Designing an antibody against a DUF5049 domain-containing protein

The bacterial target has this sequence: MGIENLITDKIYRQIIVIRDSGVCNMFDLPRVQEEAYKKGYYELVVFLNEHKKEYAEFILTGKR

The starting antibody Fv, numbered sequentially along its heavy (H:) and light (L:) chains, is: VH: EVQLVESGGGLVKPGGSLKLSCAASGFTFSKYDMSWVRQSPEKRLEWVATISNDGSHSYYPDSVKGRFTISRDNAKNTLYLQMSSLRSDDTAIYYCTREANSSPQFDYWGQGTILTVSS VL: DIVVTQSPKFMSTSAGDRVSITCKARQDVDLGVNWYQQKPGQSPKLLIYRNTIRYTGVPDRFTGSGSGTDFTLTISSVQSEDVADYFCQQLDFDYRTFGAGTKLELK

A model of the two together, with the target as the first chain:
């Protein structure tokens, strides 16, 4: 019921792909952005620049 | 069991250089970001450097930026800290630390190696 | 850089007492704080992370609390093995700043 306006279904799936791959520390933001860029996840790249608090809360809690 | 063993500390004159090493075992080294944290004689803790798991990104506070270089060799499970232009206030115990993957914390620490910078 | 102020600097107490150590940031700490314990002659060990979560093996007499700029480590009944220095660390994407430490002694 609590749909997060800033974390769309697309951004959610993109974060989960990178997290589940285990390629990097999810709190190393420049590295997460680089991995997102390599995968063509450009919405996520922009989101990480603009909404670090919302990203941190999602990664720490699992809640959107 | 996770082990981190630092070496390479010693006595150096101001302006000198020294390279520290940290041998890692008991975990998949290449999956973890690694850091150096130092502790002054007054027991103050200061983060000094972090390197990403693949070595592609390095981060430093202003106090050491331009003088210290963190590096890693994942084939040898070894972390390094190259220090130059050393000052007396760089005197400290230098700890090798592992960053947890799920939140920004230092979950394992070595026993430290001592650097003394004195004229 | 964001600076954290830790107090008290020294604490002398009796076994069984309840003690609290505070860590105050000048600005909101978005990711919270960690707490580390350093016993004499040892390297630091992670005690509490993300304000309130005890690391594996940490006794439940250690509790972390707080939010925003004010954070507290509480030891509900101090034991002799708790003689140590205690450090808070702010959590931020860019900064890994430690407090100056609190030395806990028994009378």
């Amino acid at each position: 019921m609590g749909i997060e306006n800033l974390i769309t279904d697309k951004i959610y799936r993109q974060i989960i792909v990178i997290r589940d791959s285990g390629v990097c520390n999810m709190f190393d933001l420049p590295r997460v952005q680089e991995e997102a860029y390599k995968k063509g996840y450009y919405e996520l790249v922009v989101f990480l620049n603009e909404h670090k608090k919302e990203y941190a809360e999602f990664i720490l809690t699992g809640k959107r | 069991e996770v082990q981190l063993v630092e070496s390479g500390g010693g006595l150096v004159k101001p302006g000198g250089s020294l390279k520290l090493s940290c041998a890692a075992s008991g975990f998949t080294f290449s999956k973890y970001d690694m850091s150096w944290v130092r502790q002054s004689p007054e027991k103050r803790l200061e983060w000094v450097a972090t390197i990403s798991n693949d070595g592609s990104h390095s981060y430093y506070p202003d106090s050491v930026k331009g003088r210290f270089t963190i590096s890693r060799d994942n084939a040898k499970n070894t972390l390094y800290l190259q220090m130059s232009s050393l000052r007396s206030d760089d005197t400290a115990i230098y700890y090798c630390t592992r960053e947890a993957n799920s939140s920004p914390q230092f979950d394992y620490w070595g026993q430290g190696t001592i650097l003394t910078v004195s004229s | 850089d964001i600076v954290v102020t830790q107090s008290p600097k020294f604490m002398s107490t009796s076994a069984g007492d309840r003690v609290s150590i505070t860590c105050k940031a000048r600005q909101d700490v978005d990711l919270g704080v960690n707490w580390y314990q350093q016993k004499p002659g040892q390297s630091p060990k992670l005690l509490i992370y993300r304000n309130t979560i005890r690391y594996t093996g940490v006794p439940d007499r250690f509790t972390g609390s707080g939010s925003g700029t004010d954070f507290t480590l509480t030891i509900s009944s101090v034991q002799s093995e708790d003689v140590a220095d205690y450090f808070c660390q702010q959590l931020d994407f860019d900064y890994r700043t430690f407090g100056a430490g609190t030395k806990l002694e028994l009378k």

All structures and binding effects described here are computed predictions, not measurements.

What happens when H:D54R, H:S56T, H:N101F and L:R50N are made together? Predicted affinity decreases, so the starting design remains the parent sequence. In CDR-H2, H:Asp54 forms a salt bridge with target Arg31 (unprefixed residues are the target's), whereas arginine puts like charges together. L:Asn50 still touches Leu60 but lacks the hydrogen bond from L:Arg50 to its backbone. These losses plausibly outweigh the new packing of H:Phe101 on Gly22.

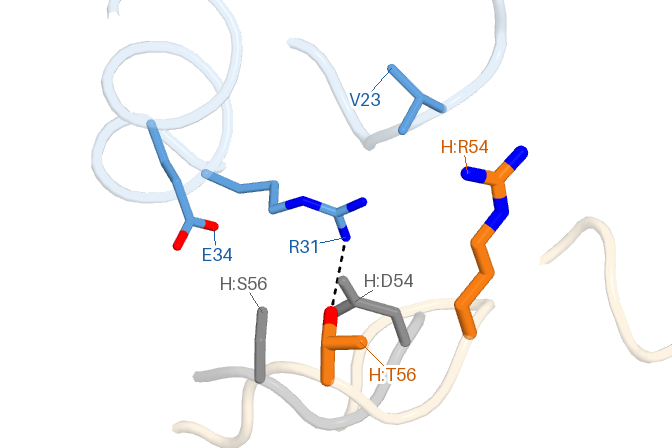
H:D54R and H:S56T near Val23, Arg31 and Glu34, with old side chains gray, new ones orange and target residues blue. Dashes in these pictures mark polar contacts in a single prediction; the text counts only contacts that most of the models share.

How does a mutant with H:K31Y, H:S56Y, H:N101V and L:F93W fare? It underperforms badly in silico, yielding no reliable complex. The original heavy-chain residues only graze the target, while L:Phe93 in CDR-L3 nestles among Phe27, Leu29, Lys52, Tyr55 and Ala56. Added bulk may be the trouble, but no single change can be blamed.

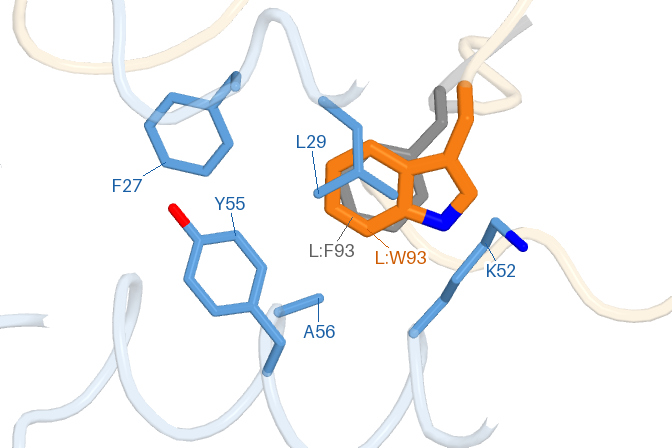
L:F93W with Phe27, Leu29, Lys52, Tyr55 and Ala56.

What about H:H57V alone, in CDR-H2? The modelled interaction gets much weaker, and the antibody cannot be placed with confidence. H:His57 lies against Arg31 on a target helix, and short, branched valine probably cannot replace that flat, polar ring.

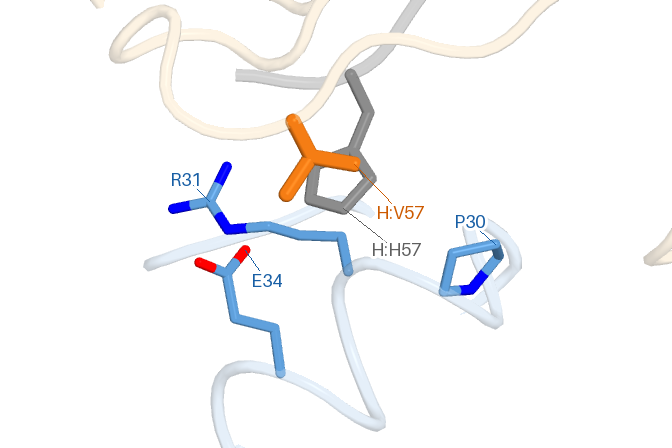
H:H57V with Pro30, Arg31 and Glu34.

What does L:D30I do in CDR-L1? Predicted affinity increases, and this mutant becomes the parent sequence. The aspartate has no lasting contact, but isoleucine rests on Lys53, whose side chain offers a hydrocarbon stretch beneath its charged tip. H:His57 also gains contact with Pro30, and the H:Ala100 backbone hydrogen-bonds to Asn25, suggesting that the whole interface settles.

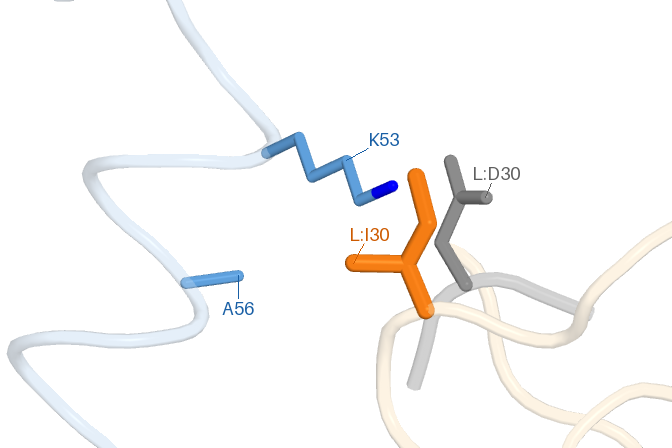
L:D30I with Lys53 and Ala56.

Next come H:D33T, H:S52T, H:P104G and L:F93I: how do they compare? Predicted affinity falls sharply, with no dependable binding geometry. The mutant replaces the hydrogen-bond partner of Asn25, the proline resting on Phe27 and the aromatic ring of L:Phe93, and it enlarges a serine near Asp28. Any of these could matter.

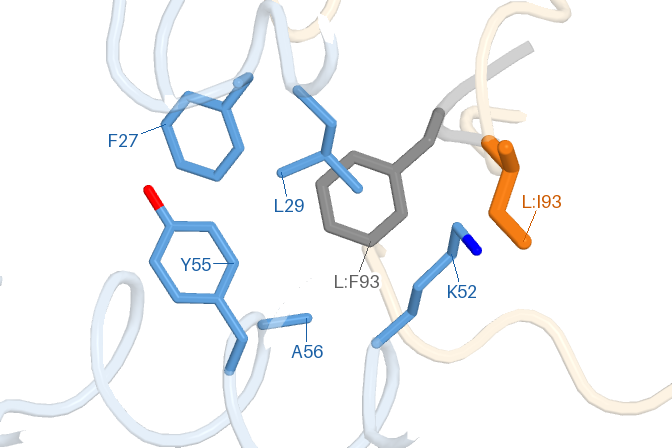
L:F93I, laid onto the earlier design's pose, with Phe27, Leu29, Lys52, Tyr55 and Ala56.

What follows from H:S103N, L:L31G, L:R50G and L:F93M? The modelled interaction is far weaker, and its arrangement is uncertain. The glycines remove side chains that cover Phe27, Ala56 and Leu60, and flexible methionine replaces a rigid ring. Stripping so much from this largely hydrophobic patch is a likely cause.

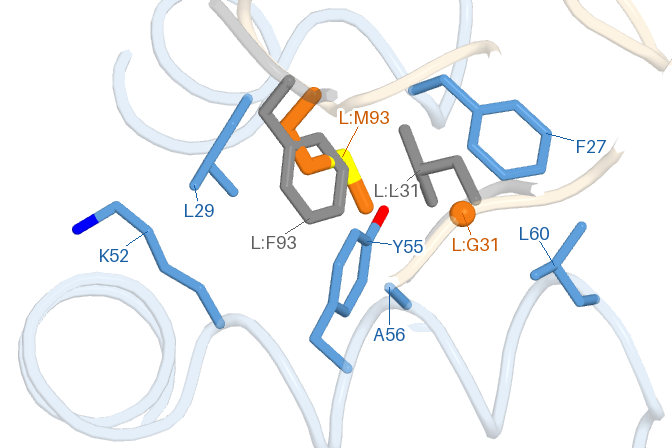
L:F93M and L:L31G with Phe27, Leu29, Lys52, Tyr55, Ala56 and Leu60.

How does H:S52T behave by itself? It underperforms by a wide margin in silico, giving no trustworthy complex. H:Ser52 in CDR-H2 only brushes Asp28 and Arg31, so its contacts do not explain the drop, though there may be no room for an extra methyl group. This change could by itself account for the earlier result with H:Thr52.

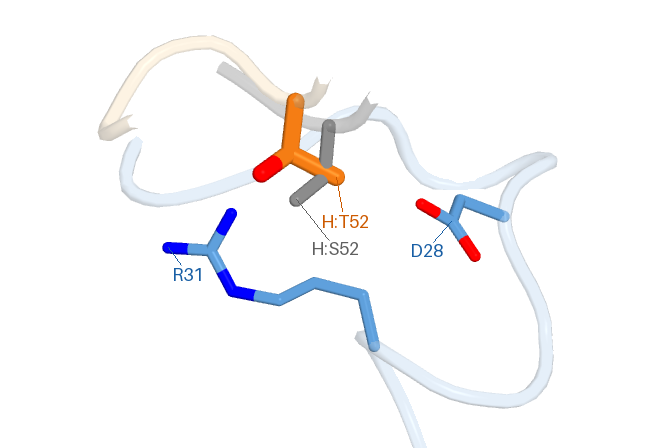
H:S52T with Asp28 and Arg31.

And H:N53H, H:D54L, H:S56D and H:S103N together? Predicted affinity decreases greatly, and no convincing placement emerges. In the parent sequence, H:Asn53 hydrogen-bonds to Arg31 and the Val23 backbone, while H:Asp54 pairs with Arg31. Replacing both probably dismantles this polar network, although the other changes may contribute.

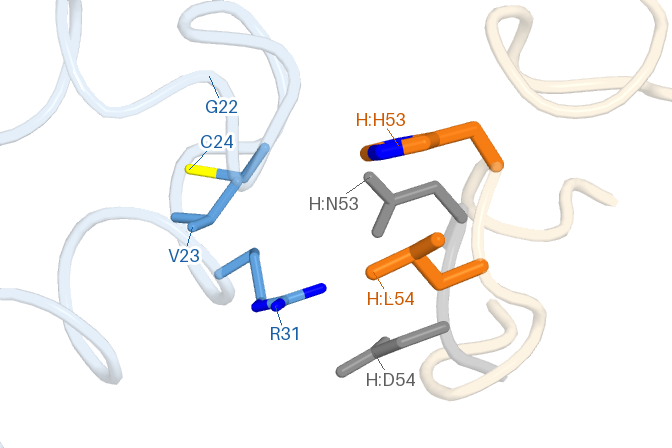
H:N53H and H:D54L with Gly22, Val23, Cys24 and Arg31.

What is the effect of H:D33L with H:S103G? The modelled interaction gets stronger, and both changes are carried forward. H:Asp33 in CDR-H1 hydrogen-bonds to Asn25 but sits near the like charge of Asp28, whereas leucine packs against both loop residues. H:Ser52 gains a hydrogen bond to Asp28, while H:Asn53 loses its bond to Arg31. Since H:Gly103, like the serine, only skims Phe27, relief of repulsion is the likelier explanation, though neither change is tested alone.

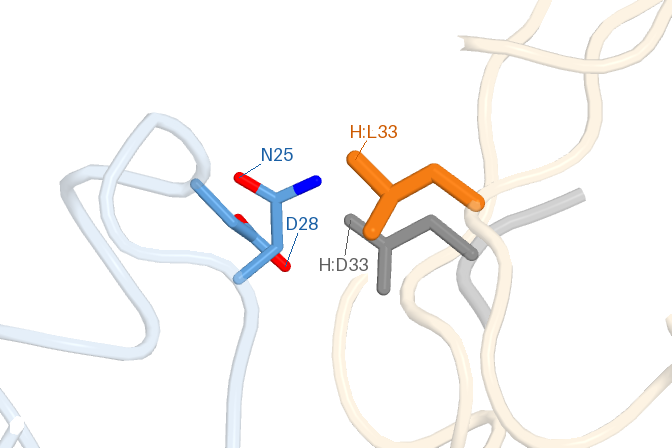
H:D33L with Asn25 and Asp28.

Where do H:H57R and H:N101L lead? Predicted affinity is about the same, and neither is kept. Arginine preserves the histidine's packing on Pro30 and Arg31 and adds a salt bridge with Glu34, while H:Leu101 stays peripheral. Unlike valine, arginine seems able to cover this helix, but the added charge pair brings no evident net gain.

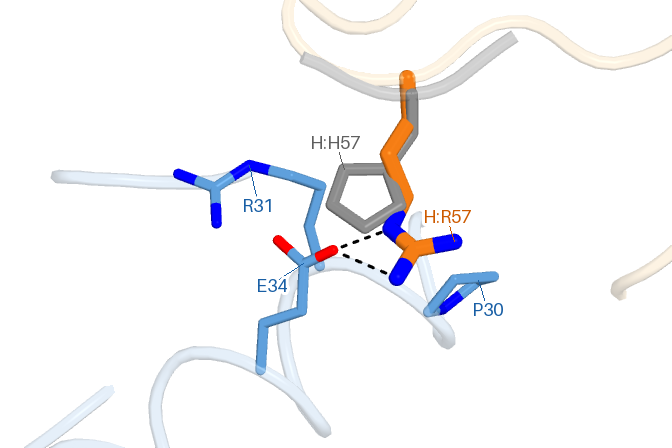
H:H57R with Pro30, Arg31 and Glu34.

How about H:Y59K with L:F93W? This mutant underperforms the parent sequence in silico. H:Tyr59 in CDR-H2 hydrogen-bonds to Asp28 and lies against it and Pro30, but lysine makes no persistent contact despite its complementary charge. Tryptophan keeps the phenylalanine's neighbours, so losing the tyrosine is the more probable cause.

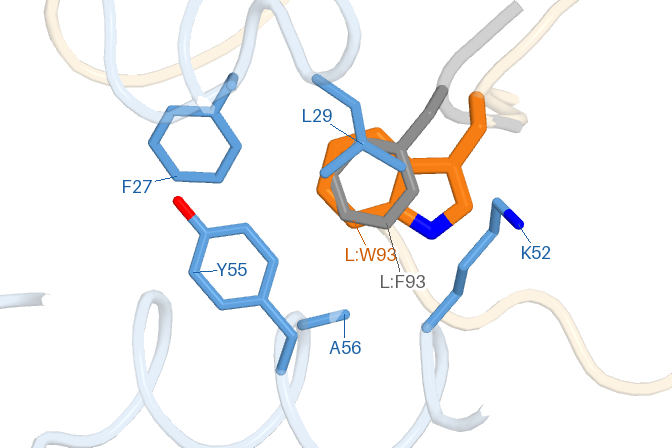
L:F93W among Phe27, Leu29, Lys52, Tyr55 and Ala56.

What does L:I30W do on its own? The modelled interaction is essentially unchanged, so the parent sequence stays. Isoleucine by now only grazes Lys52, Lys53 and Ala56. Tryptophan packs against both lysines, and L:Leu31 against Ala56, yet more contact does not translate into a predicted gain.

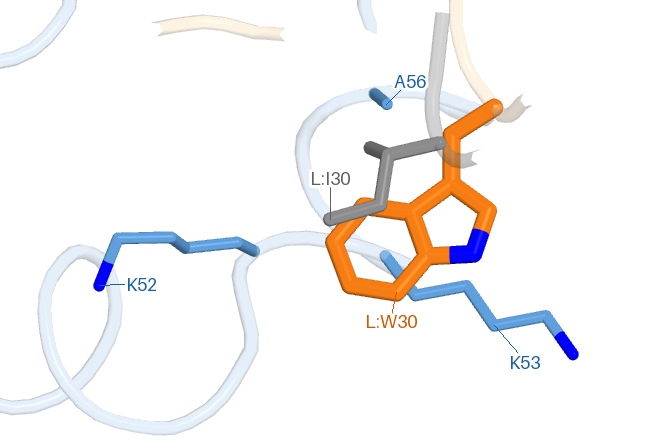
L:I30W with Lys52, Lys53 and Ala56.

What if L:I30W comes with H:S102D, L:V33L and L:D94Y? Predicted affinity increases, and the whole set joins the parent sequence. Tryptophan again covers the lysines. In CDR-L3, L:Tyr94 packs on Pro30 and Lys52, where aspartate hardly reached Pro30, although L:Phe93 loses contact with Phe27. H:Asp102 remains marginal, and L:Leu33 makes no steady contact. The tyrosine is the most plausible contributor, perhaps together with the tryptophan, but it is never isolated.

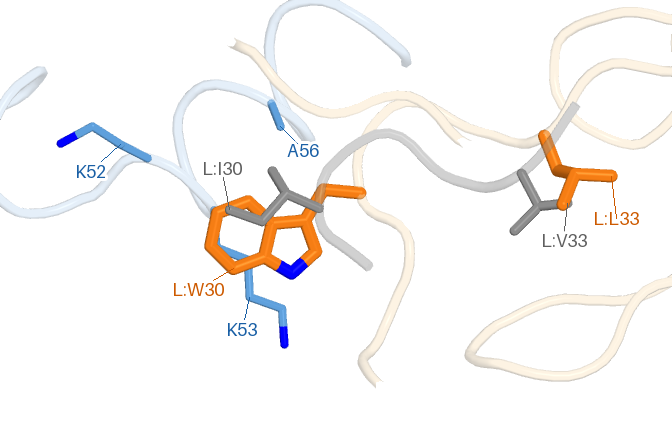
L:I30W and L:V33L with Lys52, Lys53 and Ala56.

How does H:D54N compare? It performs about equally in silico and is not adopted. Asparagine trades the salt bridge for a hydrogen bond and packing with Arg31, and H:Asn53 regains its own bond to that arginine. A neutral polar partner apparently serves as well as an acid here.

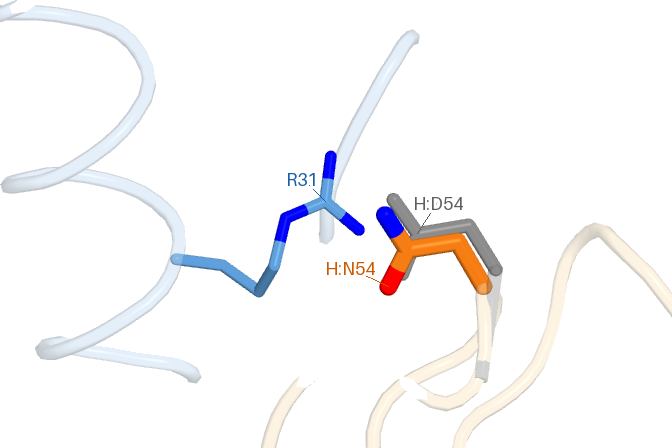
H:D54N with Arg31.

What does H:S56N do in CDR-H2? The modelled interaction gets weaker, and the change is dropped. Serine lightly touches Arg31 and Glu34, while asparagine holds no stable contact. H:Ser52 also loses its hydrogen bond to Asp28, and H:Asp54 ends up near the like charge of Glu34, suggesting that the loop shifts unfavorably.

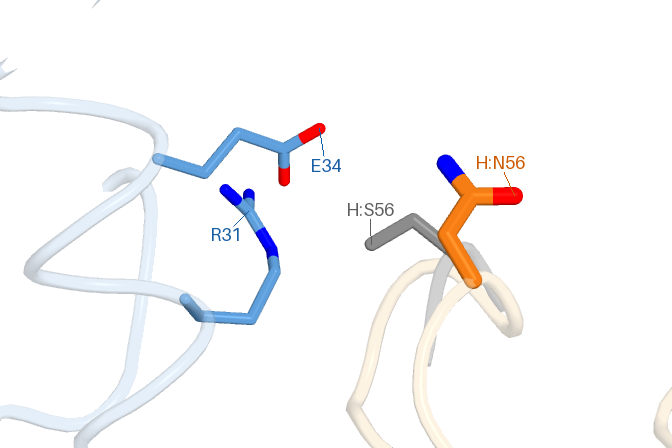
H:S56N with Arg31 and Glu34.

The best design overall carries H:D33L, H:S103G, H:S102D, L:D30W, L:V33L and L:D94Y. It has a confidently modelled interface and far outperforms the starting design in silico: VH: EVQLVESGGGLVKPGGSLKLSCAASGFTFSKYLMSWVRQSPEKRLEWVATISNDGSHSYYPDSVKGRFTISRDNAKNTLYLQMSSLRSDDTAIYYCTREANDGPQFDYWGQGTILTVSS VL: DIVVTQSPKFMSTSAGDRVSITCKARQDVWLGLNWYQQKPGQSPKLLIYRNTIRYTGVPDRFTGSGSGTDFTLTISSVQSEDVADYFCQQLDFYYRTFGAGTKLELK

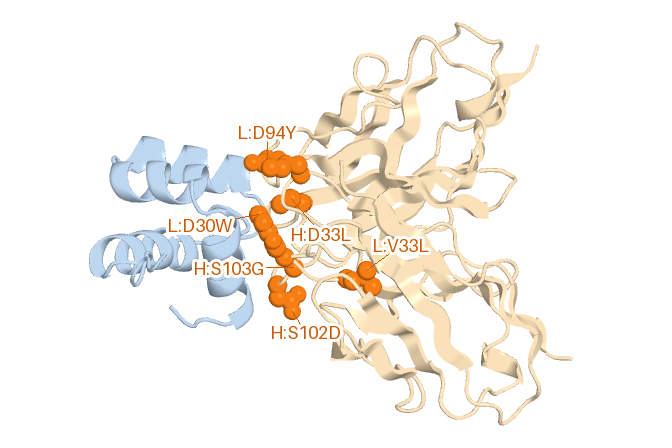
The whole final complex, with the target pale blue, the binder pale orange and side chains that differ from the start as orange spheres.

What, then, does this target want from a binder? Along its helices, the predictions favor hydrophobic and aromatic cover: L:Phe93 among Leu29, Lys52, Tyr55, Ala56 and Ile59, isoleucine or tryptophan at L:30 near Lys53, and probably L:Tyr94 over Pro30 and Lys52. They also support keeping H:Pro104 and L:Leu31 on Phe27, and L:Arg50 at the Leu60 backbone, though these are only changed in groups.

Around Asp28 and Arg31, they favor leucine at H:33, H:Tyr59 and H:Ser52 as hydrogen-bond partners for Asp28, and H:Asn53 against the Val23 backbone. Aspartate or asparagine suits H:54, and histidine or arginine suits H:57. They argue against threonine at H:52, asparagine at H:56 and valine at H:57, and, less directly, against placing like charges beside Asp28 or Arg31 or stripping side chains from the hydrophobic patch.